Mutations in a nanobody designed against Naegleria anti-silencing function protein 1

The target is anti-silencing function protein 1, a histone chaperone, from Naegleria. The site lies mainly on beta strands and combines hydrophobic side chains with a few polar ones. All structures are computed, and each effect on binding is a judgment drawn from a modelled interface, with nothing measured.

Target sequence: MVNKVKIANVQIKNNPSPFTENIVMDVAVDCIEQINADLELEVVYVGNSENPQGDQVLDSVCVGPVKVGTNKFTLTAPPPNIEKIAAADLLDCTVLLLKVSYKNQLFTQVGYFVSNYYADPQLQENPPAQPVVDKLMRNLNDTPRVTTFSIDWD

Starting nanobody sequence: EVQLVESGGGLVQAGGSLRLSCAASGFTLREHDVYWYRQAPGKEREWVAAIYIFAPTKYADSVKGRFTISRDNSKNTVYLQMNSLKPEDTAVYYCNVPPNSLNEDEPDYWGQGTQVTVSS

This is the structural model for those sequences.
Amino acid sequence: MVNKVKIANVQIKNNPSPFTENIVMDVAVDCIEQINADLELEVVYVGNSENPQGDQVLDSVCVGPVKVGTNKFTLTAPPPNIEKIAAADLLDCTVLLLKVSYKNQLFTQVGYFVSNYYADPQLQENPPAQPVVDKLMRNLNDTPRVTTFSIDWD
Amino acid sequence: EVQLVESGGGLVQAGGSLRLSCAASGFTLREHDVYWYRQAPGKEREWVAAIYIFAPTKYADSVKGRFTISRDNSKNTVYLQMNSLKPEDTAVYYCNVPPNSLNEDEPDYWGQGTQVTVSS
């Protein structure tokens, strides 16, 4: 199964960063064969994989027209709403997903494990019950995991 | 060395059950998507089920409701529970770990296969 489009590269800018900063991704896609619709991209933050109801769609955009060859663009997503993430989950392992679809069919997904932490040693050692968001840092793991699905391209 | 080893195949009567195992060595399955395929004599290899890191499990229409894929990270093993087996399920079953990196050419890993035979 060969999809007509694949993600060639994703670079996360200014990572790690303050939790409150936008998530900026430089994306390169390779288009192998001409397509007749835009790509649909969605950035999703997963606070707890056991509770998908709590997932947050941070950004949703369409990219096009897509040319055969390499296409590059930048995504900027706002940070997740911290109040929608349980404090226990926040400092555990969370996930950021870049989902790419064509004609409402998901064909690739790039997942990052996300560590949120306090650079201040006192806060890290004794985390407050209410997150001190202005002191919180976010680090996306630099080894993303890619999942590919076969779809109907025509 | 990276290896995938399937086990748990055998001969079973229609309506019976089997559990297949796919044990990995040389890498950690928890960080990978894992697929089951099957191939009957004279037929092309067909996809059966998938377990993903960041997506819900998926099944081919022909096995939905009868087969369940699962993962035990402490044993570095993926399972395929096969219930209500039919003669049409007779095949060699393979586990597969596809490449999951953006920036590297990783090989597509396959096990040697385990035979499942379902008698009438």
């Amino acid at each position: 199964m060969v999809n007509k489009v694949k993600i060639a590269n994703v670079q996360i800018k200014n990572n790690p960063s303050p939790f409150t900063e936008n998530i900026v991704m430089d994306v390169a896609v390779d288009c192998i064969e001409q397509i007749n619709a835009d790509l649909e991209l969605e950035v999703v933050y997963v606070g707890n994989s056991e509770n998908p109801q709590g997932d947050q769609v941070l950004d949703s955009v369409c990219v096009g027209p897509v040319k055969v060859g390499t296409n590059k663009f930048t995504l900027t997503a706002p940070p997740p709403n911290i109040e929608k993430i349980a404090a226990a989950d926040l400092l555990d392992c969370t996930v950021l997903l870049l989902k790419v679809s064509y004609k409402n069919q998901l064909f690739t997904q790039v997942g990052y494990f996300v560590s949120n932490y306090y650079a201040d040693p006192q806060l890290q050692e004794n985390p407050p019950a209410q997150p001190v968001v202005d002191k919180l840092m976010r680090n996306l793991n630099d080894t993303p995991r890619v999942t590919t699905f076969s779809i109907d391209w025509d | 060395e990276v290896q995938l080893v399937e086990s748990g195949g055998g001969l079973v009567q229609a309506g019976g059950s089997l559990r297949l195992s796919c044990a990995a060595s040389g890498f950690t399955l928890r960080e990978h998507d894992v697929y089951w395929y099957r191939q009957a004599p004279g037929k092309e290899r067909e996809w059966v089920a998938a377990i993903y890191i960041f997506a819900p499990t998926k099944y081919a229409d022909s096995v939905k409701g009868r087969f369940t894929i699962s993962r035990d990270n402490s044993k570095n093993t993926v399972y395929l529970q096969m219930n209500s087996l039919k003669p049409e399920d007779t095949a060699v079953y393979y586990c597969n770990v596809p490449p999951n990196s953006l920036n590297e050419d990783e090989p597509d890993y396959w096990g040697q296969g385990t035979q499942v035979t379902v008698s009438s």

Numbering runs sequentially along each chain, without an antibody scheme. In the starting model, CDR1 residues Glu31 and Asp33 make polar contacts with target Arg145 and Thr147, respectively. In CDR2, Phe54 lies against target Val95, Leu97, Gly111, Phe113 and Arg145, while Tyr52 and Lys58 flank target Phe149. In CDR3, Leu102 meets target Ile7, Val10, Val110 and Val146. Every mutation is in the nanobody, and each design derives from and is compared with the incumbent, the best design so far.

The first design combines Ile53 to Val in CDR2 with Asn103 to Asp in CDR3. The predicted effect on affinity is strongly detrimental. Ile53 rests against target Arg145, whereas the shorter valine only grazes target Phe113. Asp103 gives up the asparagine's faint contact with target Ala8 and Asn9. These small losses do not readily explain so large a drop, and the starting design remains the incumbent.

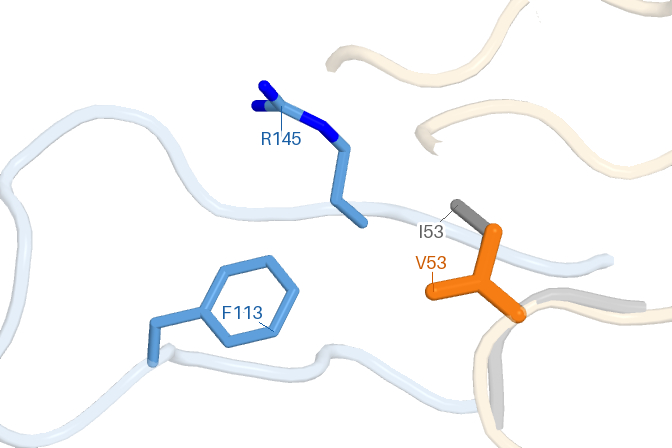
Ile53 to Val near target Phe113 and Arg145, with the old side chain gray, the new one orange and target residues blue. Each close-up shows one of several predicted models, with close polar atoms joined by dashes; the text counts only contacts that most of the models share.

The next design pairs Pro99 to Ala with Asn103 to Asp, both in CDR3. Next to the incumbent, it is predicted to bind better. Ala99 loses a marginal contact with target Val146, but Asp103 now settles against target Thr143. Asn100 trades its backbone hydrogen bond with target Val146 for a hydrogen bond to the backbone of target Pro144, and Leu102 exchanges target Val10 for Pro144. At target Arg145, a His32 hydrogen bond appears and the Glu31 salt bridge disappears. Removing the proline may let the loop reseat, although neither mutation is isolated. Both are carried forward.

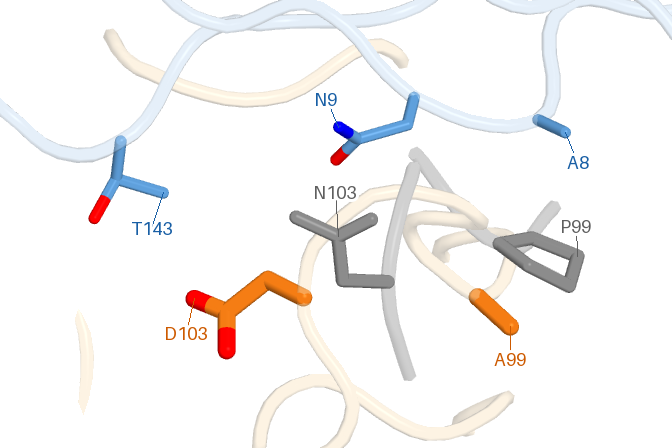
Asn103 to Asp and Pro99 to Ala, with target Ala8, Asn9 and Thr143.

For Ala55 to Gly in CDR2 with Ser101 to Pro and Glu106 to Ser in CDR3, the predicted affinity class is compromised. Pro101 sits more firmly on target Val146 than the serine does. However, Gly55 lacks the methyl group that touches target Phe149, and Ser106 cannot keep the glutamate's salt bridge with target Arg145. Glu31 regains its bridge to that arginine while His32 loses its hydrogen bond. The losses appear to outweigh the gains, and the incumbent stays.

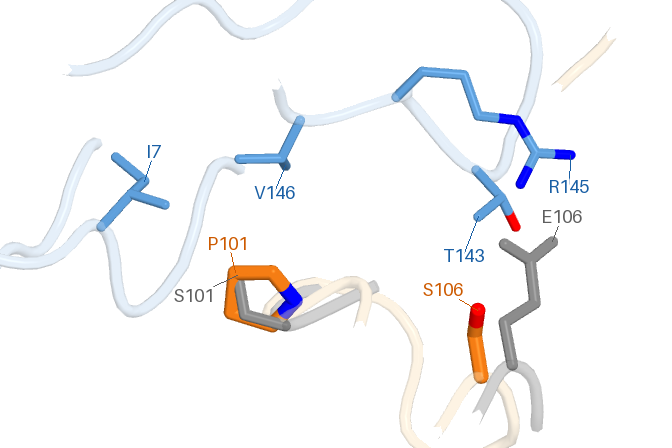
Ser101 to Pro and Glu106 to Ser, with target Ile7, Thr143, Arg145 and Val146.

Thr28 to Lys and His32 to Tyr, both in CDR1, have a detrimental effect on computed affinity. Position 28 has no lasting target contact with either residue. Tyr32 leans on target Arg145 without the histidine's hydrogen bond. That loss, or the added positive charge, could contribute, and neither mutation is kept.

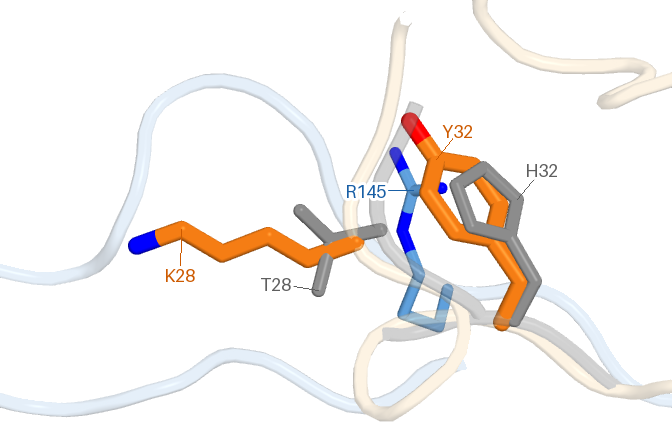
His32 to Tyr and Thr28 to Lys, with target Arg145.

The variant carrying Ala55 to Leu and Glu106 to Ile is expected to bind far worse than the incumbent. Leu55 extends the alanine's contact with target Phe149 to Gln109 and Thr147, and Ile53 gains target Phe113. Ile106, however, leaves the interface, and the His32 hydrogen bond to target Arg145 again gives way to a Glu31 salt bridge. The extra hydrophobic contact apparently does not replace the Glu106 charge pair, though position 55 may also prefer alanine. The design is dropped.

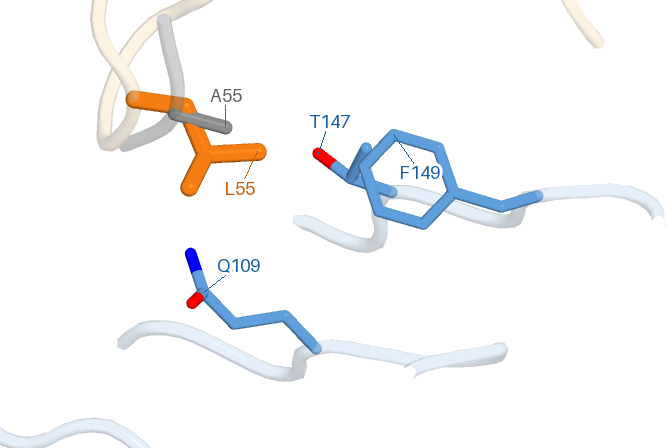
Ala55 to Leu, with target Gln109, Thr147 and Phe149.

With Glu31 to Asn, His32 to Tyr and Ser101 to Pro, the predicted affinity class is essentially unaltered. Asn31 only brushes target Phe113 and Arg145, and Tyr32 lies against the arginine, so both positions lose their hydrogen bonds to it. Pro101 improves contact with target Val146. The changes may offset one another, and the incumbent is retained.

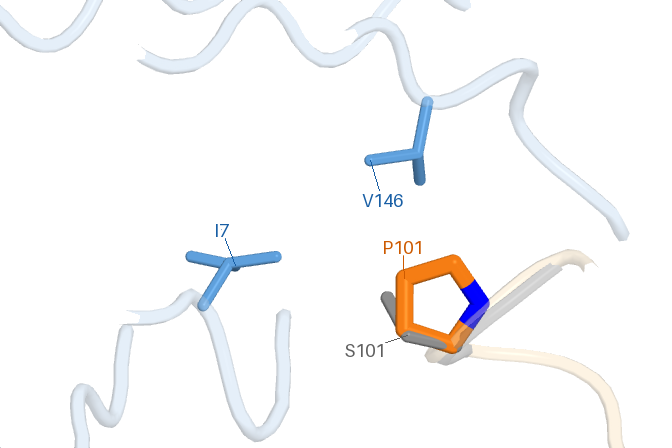
Ser101 to Pro, with target Ile7 and Val146.

Another design combines Tyr35 to Trp in CDR1 with Phe54 to Tyr and Lys58 to Tyr in CDR2. The expected effect on affinity is severely detrimental, and no reliable binding arrangement emerges. In the incumbent, Tyr35 skims target Thr148, Lys58 lies on target Phe149, and Phe54 occupies the largely nonpolar patch around target Val95 and Leu97. A hydroxyl could be costly to bury there, but the other two bulkier residues could also interfere. None is kept.

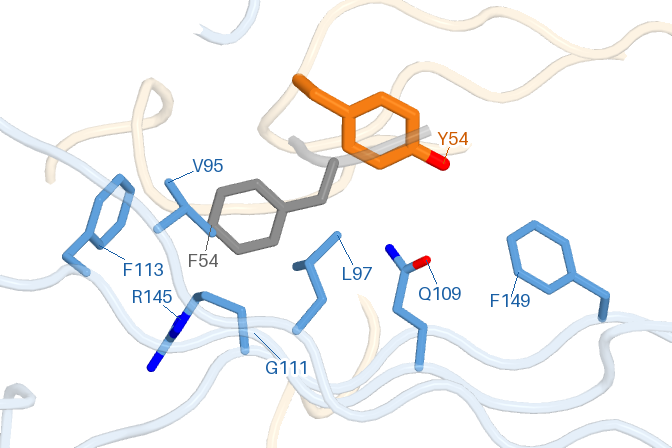
Phe54 to Tyr, laid onto the earlier design's pose, with target residues including Val95, Leu97, Gln109 and Phe113.

The variant with Ser101 to Gly and Asp103 to Asn is predicted to bind about as well as the incumbent. Gly101 loses the serine's light touch on target Ile7 and Val146, and Asn103 loosens the contact with target Thr143. Neither the serine hydroxyl nor the aspartate charge seems essential, and the incumbent stands.

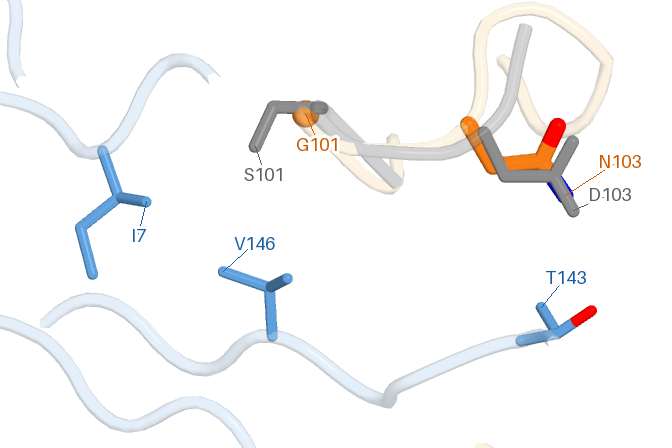
Asp103 to Asn and Ser101 to Gly, with target Ile7, Thr143 and Val146.

For Asp33 to His in CDR1 with Ile53 to Tyr, the computed affinity class is heavily compromised. The complex cannot be modelled with confidence, so the new contacts are unknown. The mutations replace the aspartate that hydrogen-bonds to target Thr147 and the isoleucine beside target Arg145. Aromatic rings may be too large for these close-fitting positions, and the design is set aside.

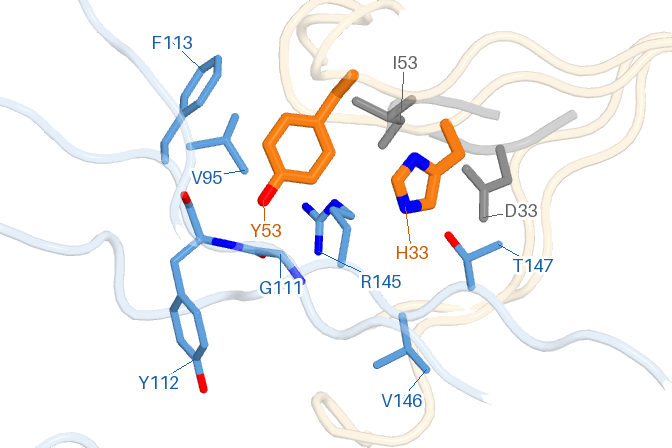
Ile53 to Tyr and Asp33 to His, with target residues including Phe113, Arg145 and Thr147.

Together, Tyr52 to Lys, Ile53 to Val and Asp103 to His have a strongly detrimental predicted effect on affinity. Again the nanobody has no dependable placement. In the incumbent, Tyr52 covers target Thr147 and Phe149, Ile53 meets target Arg145, and Asp103 meets target Thr143. Replacing a broad ring with a flexible, charged lysine is a plausible cause, though it is not tested alone. The incumbent is unchanged.

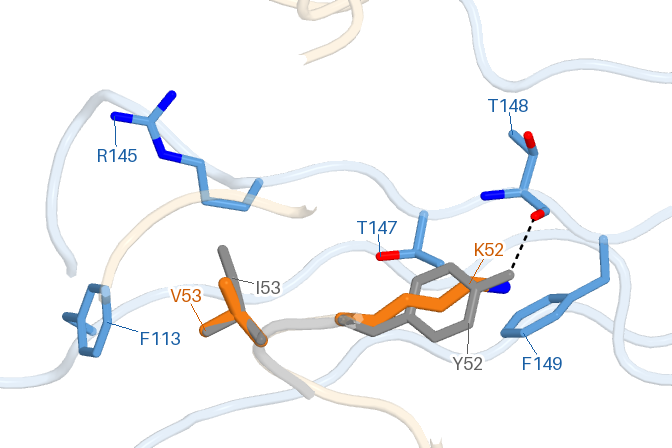
Tyr52 to Lys and Ile53 to Val, with target Phe113, Arg145, Thr147, Thr148 and Phe149.

The next variant carries Glu31 to Asn, Thr57 to Pro in CDR2 and Ser101 to Pro. It is predicted to bind better than the incumbent. Asn31 exchanges a backbone hydrogen bond with target Arg145 for contact with target Phe113, and the nonpolar ring of Pro101 fits against target Val146. Position 57 stays off the target, so any benefit there is presumably conformational. The earlier design with Asn31 and Pro101 only ties, which suggests that adding Pro57 or keeping His32 matters. All three mutations enter the new incumbent.

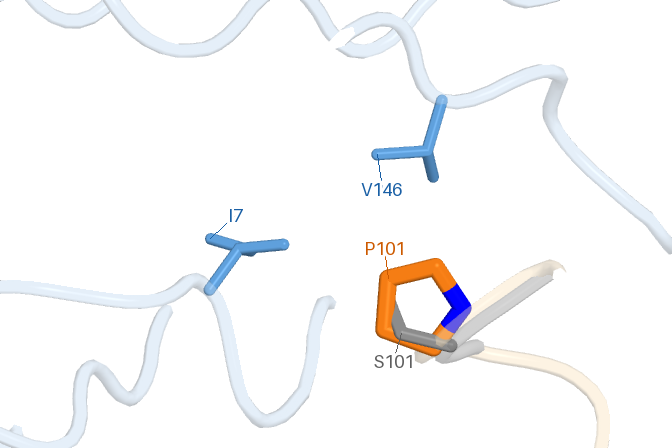
Ser101 to Pro, with target Ile7 and Val146.

With Asn31 to Gln, Asn100 to Ser and Leu102 to Asp, the predicted affinity class is severely compromised, and no trustworthy complex is obtained. In the incumbent, Asn31 touches target Phe113 and Asn100 hydrogen-bonds to the backbone of target Pro144. Leu102 nestles among target Ile7, Ala8, Asn9, Val110, Pro144 and Val146. Burying a carboxylate in that mostly hydrophobic cluster is the likeliest problem, although the other mutations may contribute. None is carried forward.

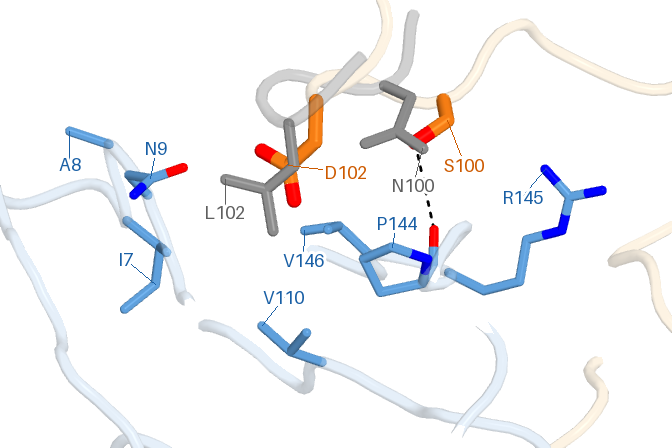
Leu102 to Asp and Asn100 to Ser, with target residues including Ile7, Val110, Pro144 and Val146.

The modelled effect of His32 to Tyr with Pro98 to Glu in CDR3 is detrimental to affinity. Tyr32 again contacts target Arg145 without a hydrogen bond, and Asn31 leaves target Phe113. Position 98 engages the target with neither residue, but its proline may help shape the loop. The incumbent remains.

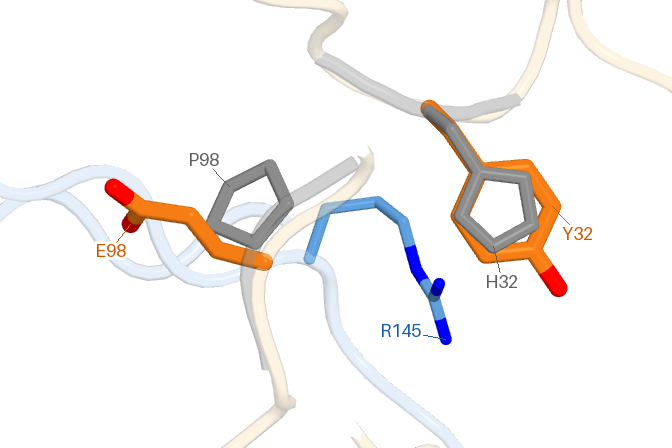
His32 to Tyr and Pro98 to Glu, with target Arg145.

Next to the incumbent, the variant with Asn31 to Glu, His32 to Tyr and Ile53 to Val is expected to bind about equally well. Glu31 trades target Phe113 for a backbone hydrogen bond with target Arg145, while position 32 loses its own bond. Val53 reaches both target residues, Asp33 also meets the arginine, and Leu102 loses target Val110. The contacts seem redistributed without net gain, and the mutations are not adopted.

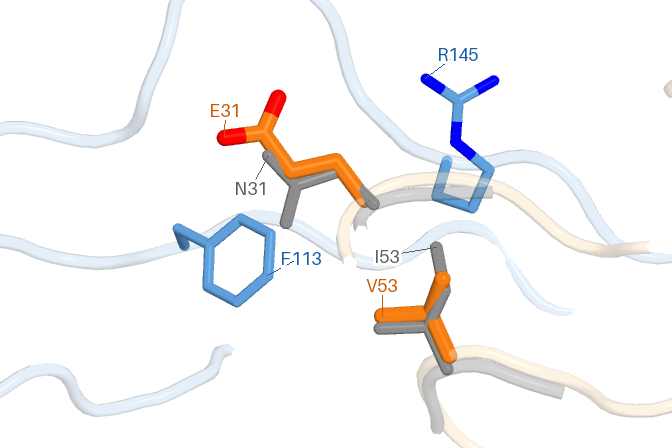
Ile53 to Val and Asn31 to Glu, with target Phe113 and Arg145.

For Asn31 to Glu and Ile53 to Val alone, the computed affinity class is about the same as the incumbent's. Both residues behave as in the preceding design. Asp103 gains a hydrogen bond to target Thr143, and Leu102 again loses target Val110. Since these two designs differ only at position 32, tyrosine there appears to cost little in this background. The incumbent is kept.

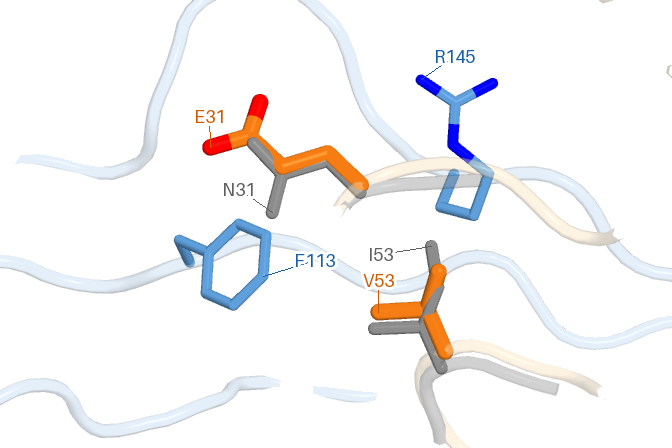
Ile53 to Val and Asn31 to Glu, with target Phe113 and Arg145.

His32 to Tyr, Ile53 to Val and Glu104 to Pro in CDR3 have no appreciable predicted effect on affinity. Tyr32 forgoes the hydrogen bond to target Arg145, but the Asn31 backbone forms one and Asp33 adds contact. Val53 touches target Phe113 as Asn31 leaves it, Leu102 loses target Val110, and position 104 stays clear of the target. Valine at 53 thus looks tolerable here, unlike in the first design. The incumbent holds.

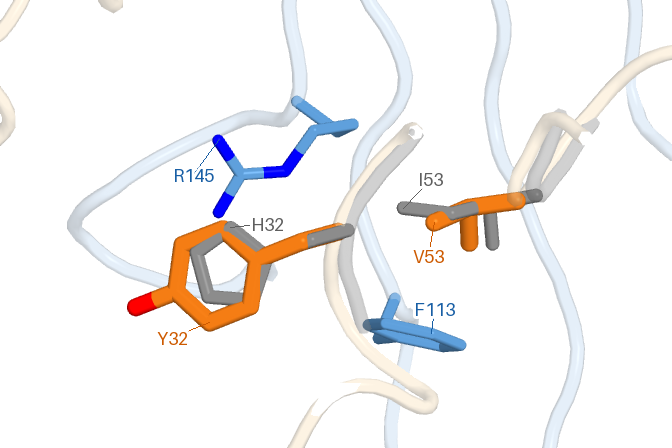
Ile53 to Val and His32 to Tyr, with target Phe113 and Arg145.

The variant with Asn31 to Glu and Glu104 to Pro is modelled to bind roughly as well as the incumbent. Glu31 leaves target Phe113 and only grazes target Arg145, while position 104 remains unengaged. Both positions appear permissive, and neither mutation is retained.

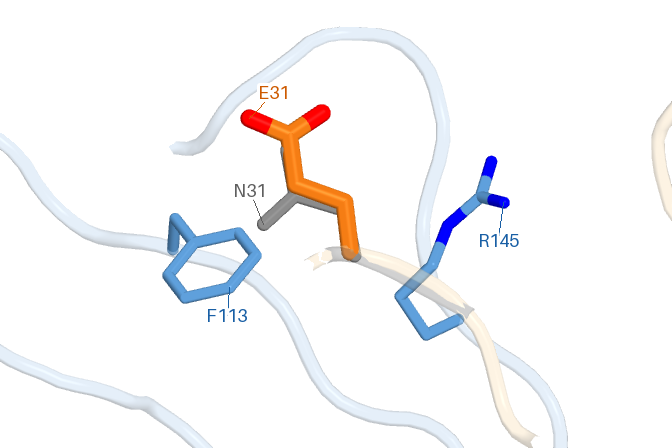
Asn31 to Glu, with target Phe113 and Arg145.

For Asn31 to Glu, Ala99 to Pro and Asp103 to Asn, the predicted affinity class is effectively unaltered. Glu31 swaps target Phe113 for the backbone hydrogen bond to target Arg145, position 99 stays off the target, and Asn103 preserves contact with target Thr143. This design differs from the start only by Pro57 and Pro101, suggesting that the pair can sustain the predicted gain. The incumbent stays.

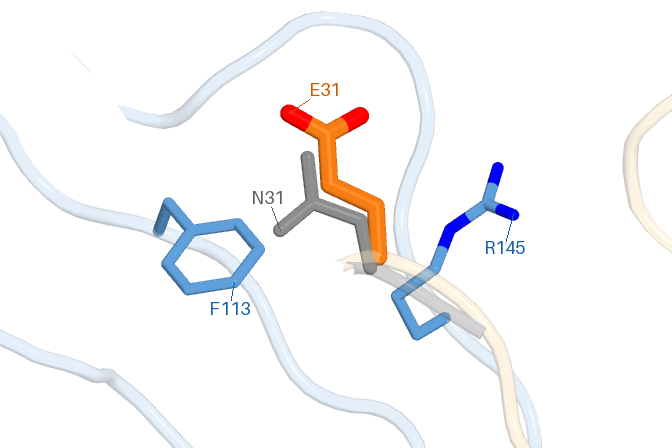
Asn31 to Glu, with target Phe113 and Arg145.

The best design overall carries Glu31 to Asn, Thr57 to Pro, Pro99 to Ala, Ser101 to Pro and Asn103 to Asp. Its interface is modelled with confidence, and it is predicted to bind far better than the starting nanobody.

Final nanobody sequence: EVQLVESGGGLVQAGGSLRLSCAASGFTLRNHDVYWYRQAPGKEREWVAAIYIFAPPKYADSVKGRFTISRDNSKNTVYLQMNSLKPEDTAVYYCNVPANPLDEDEPDYWGQGTQVTVSS

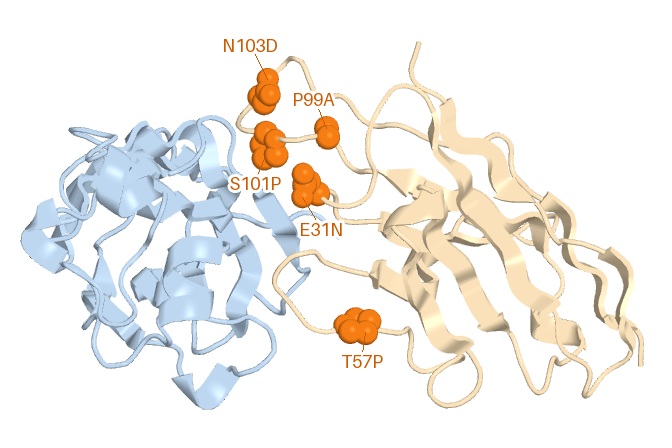
The whole final complex, with the target pale blue, the nanobody pale orange and side chains that differ from the start as orange spheres.

The predictions favor two hydrophobic anchors: Phe54 on the target patch around Val95, Leu97 and Phe113, and Leu102 among target Ile7, Val110 and Val146. They also favor an aromatic Tyr52 over target Phe149, a small Ala55, a branched aliphatic residue at 53, and prolines at 57 and 101. The preferred polar partners are Glu106 for target Arg145, Asp33 for target Thr147 and Asn100 for the target Pro144 backbone, with His32 a useful but replaceable second partner for the arginine. Positions 31, 99, 103 and 104 tolerate some variation. Although the evidence comes from combined mutations, the predictions argue against charge at 52 or 102, a hydroxyl at 54, aromatic bulk at 33 or 53, and loss of the acid at 106.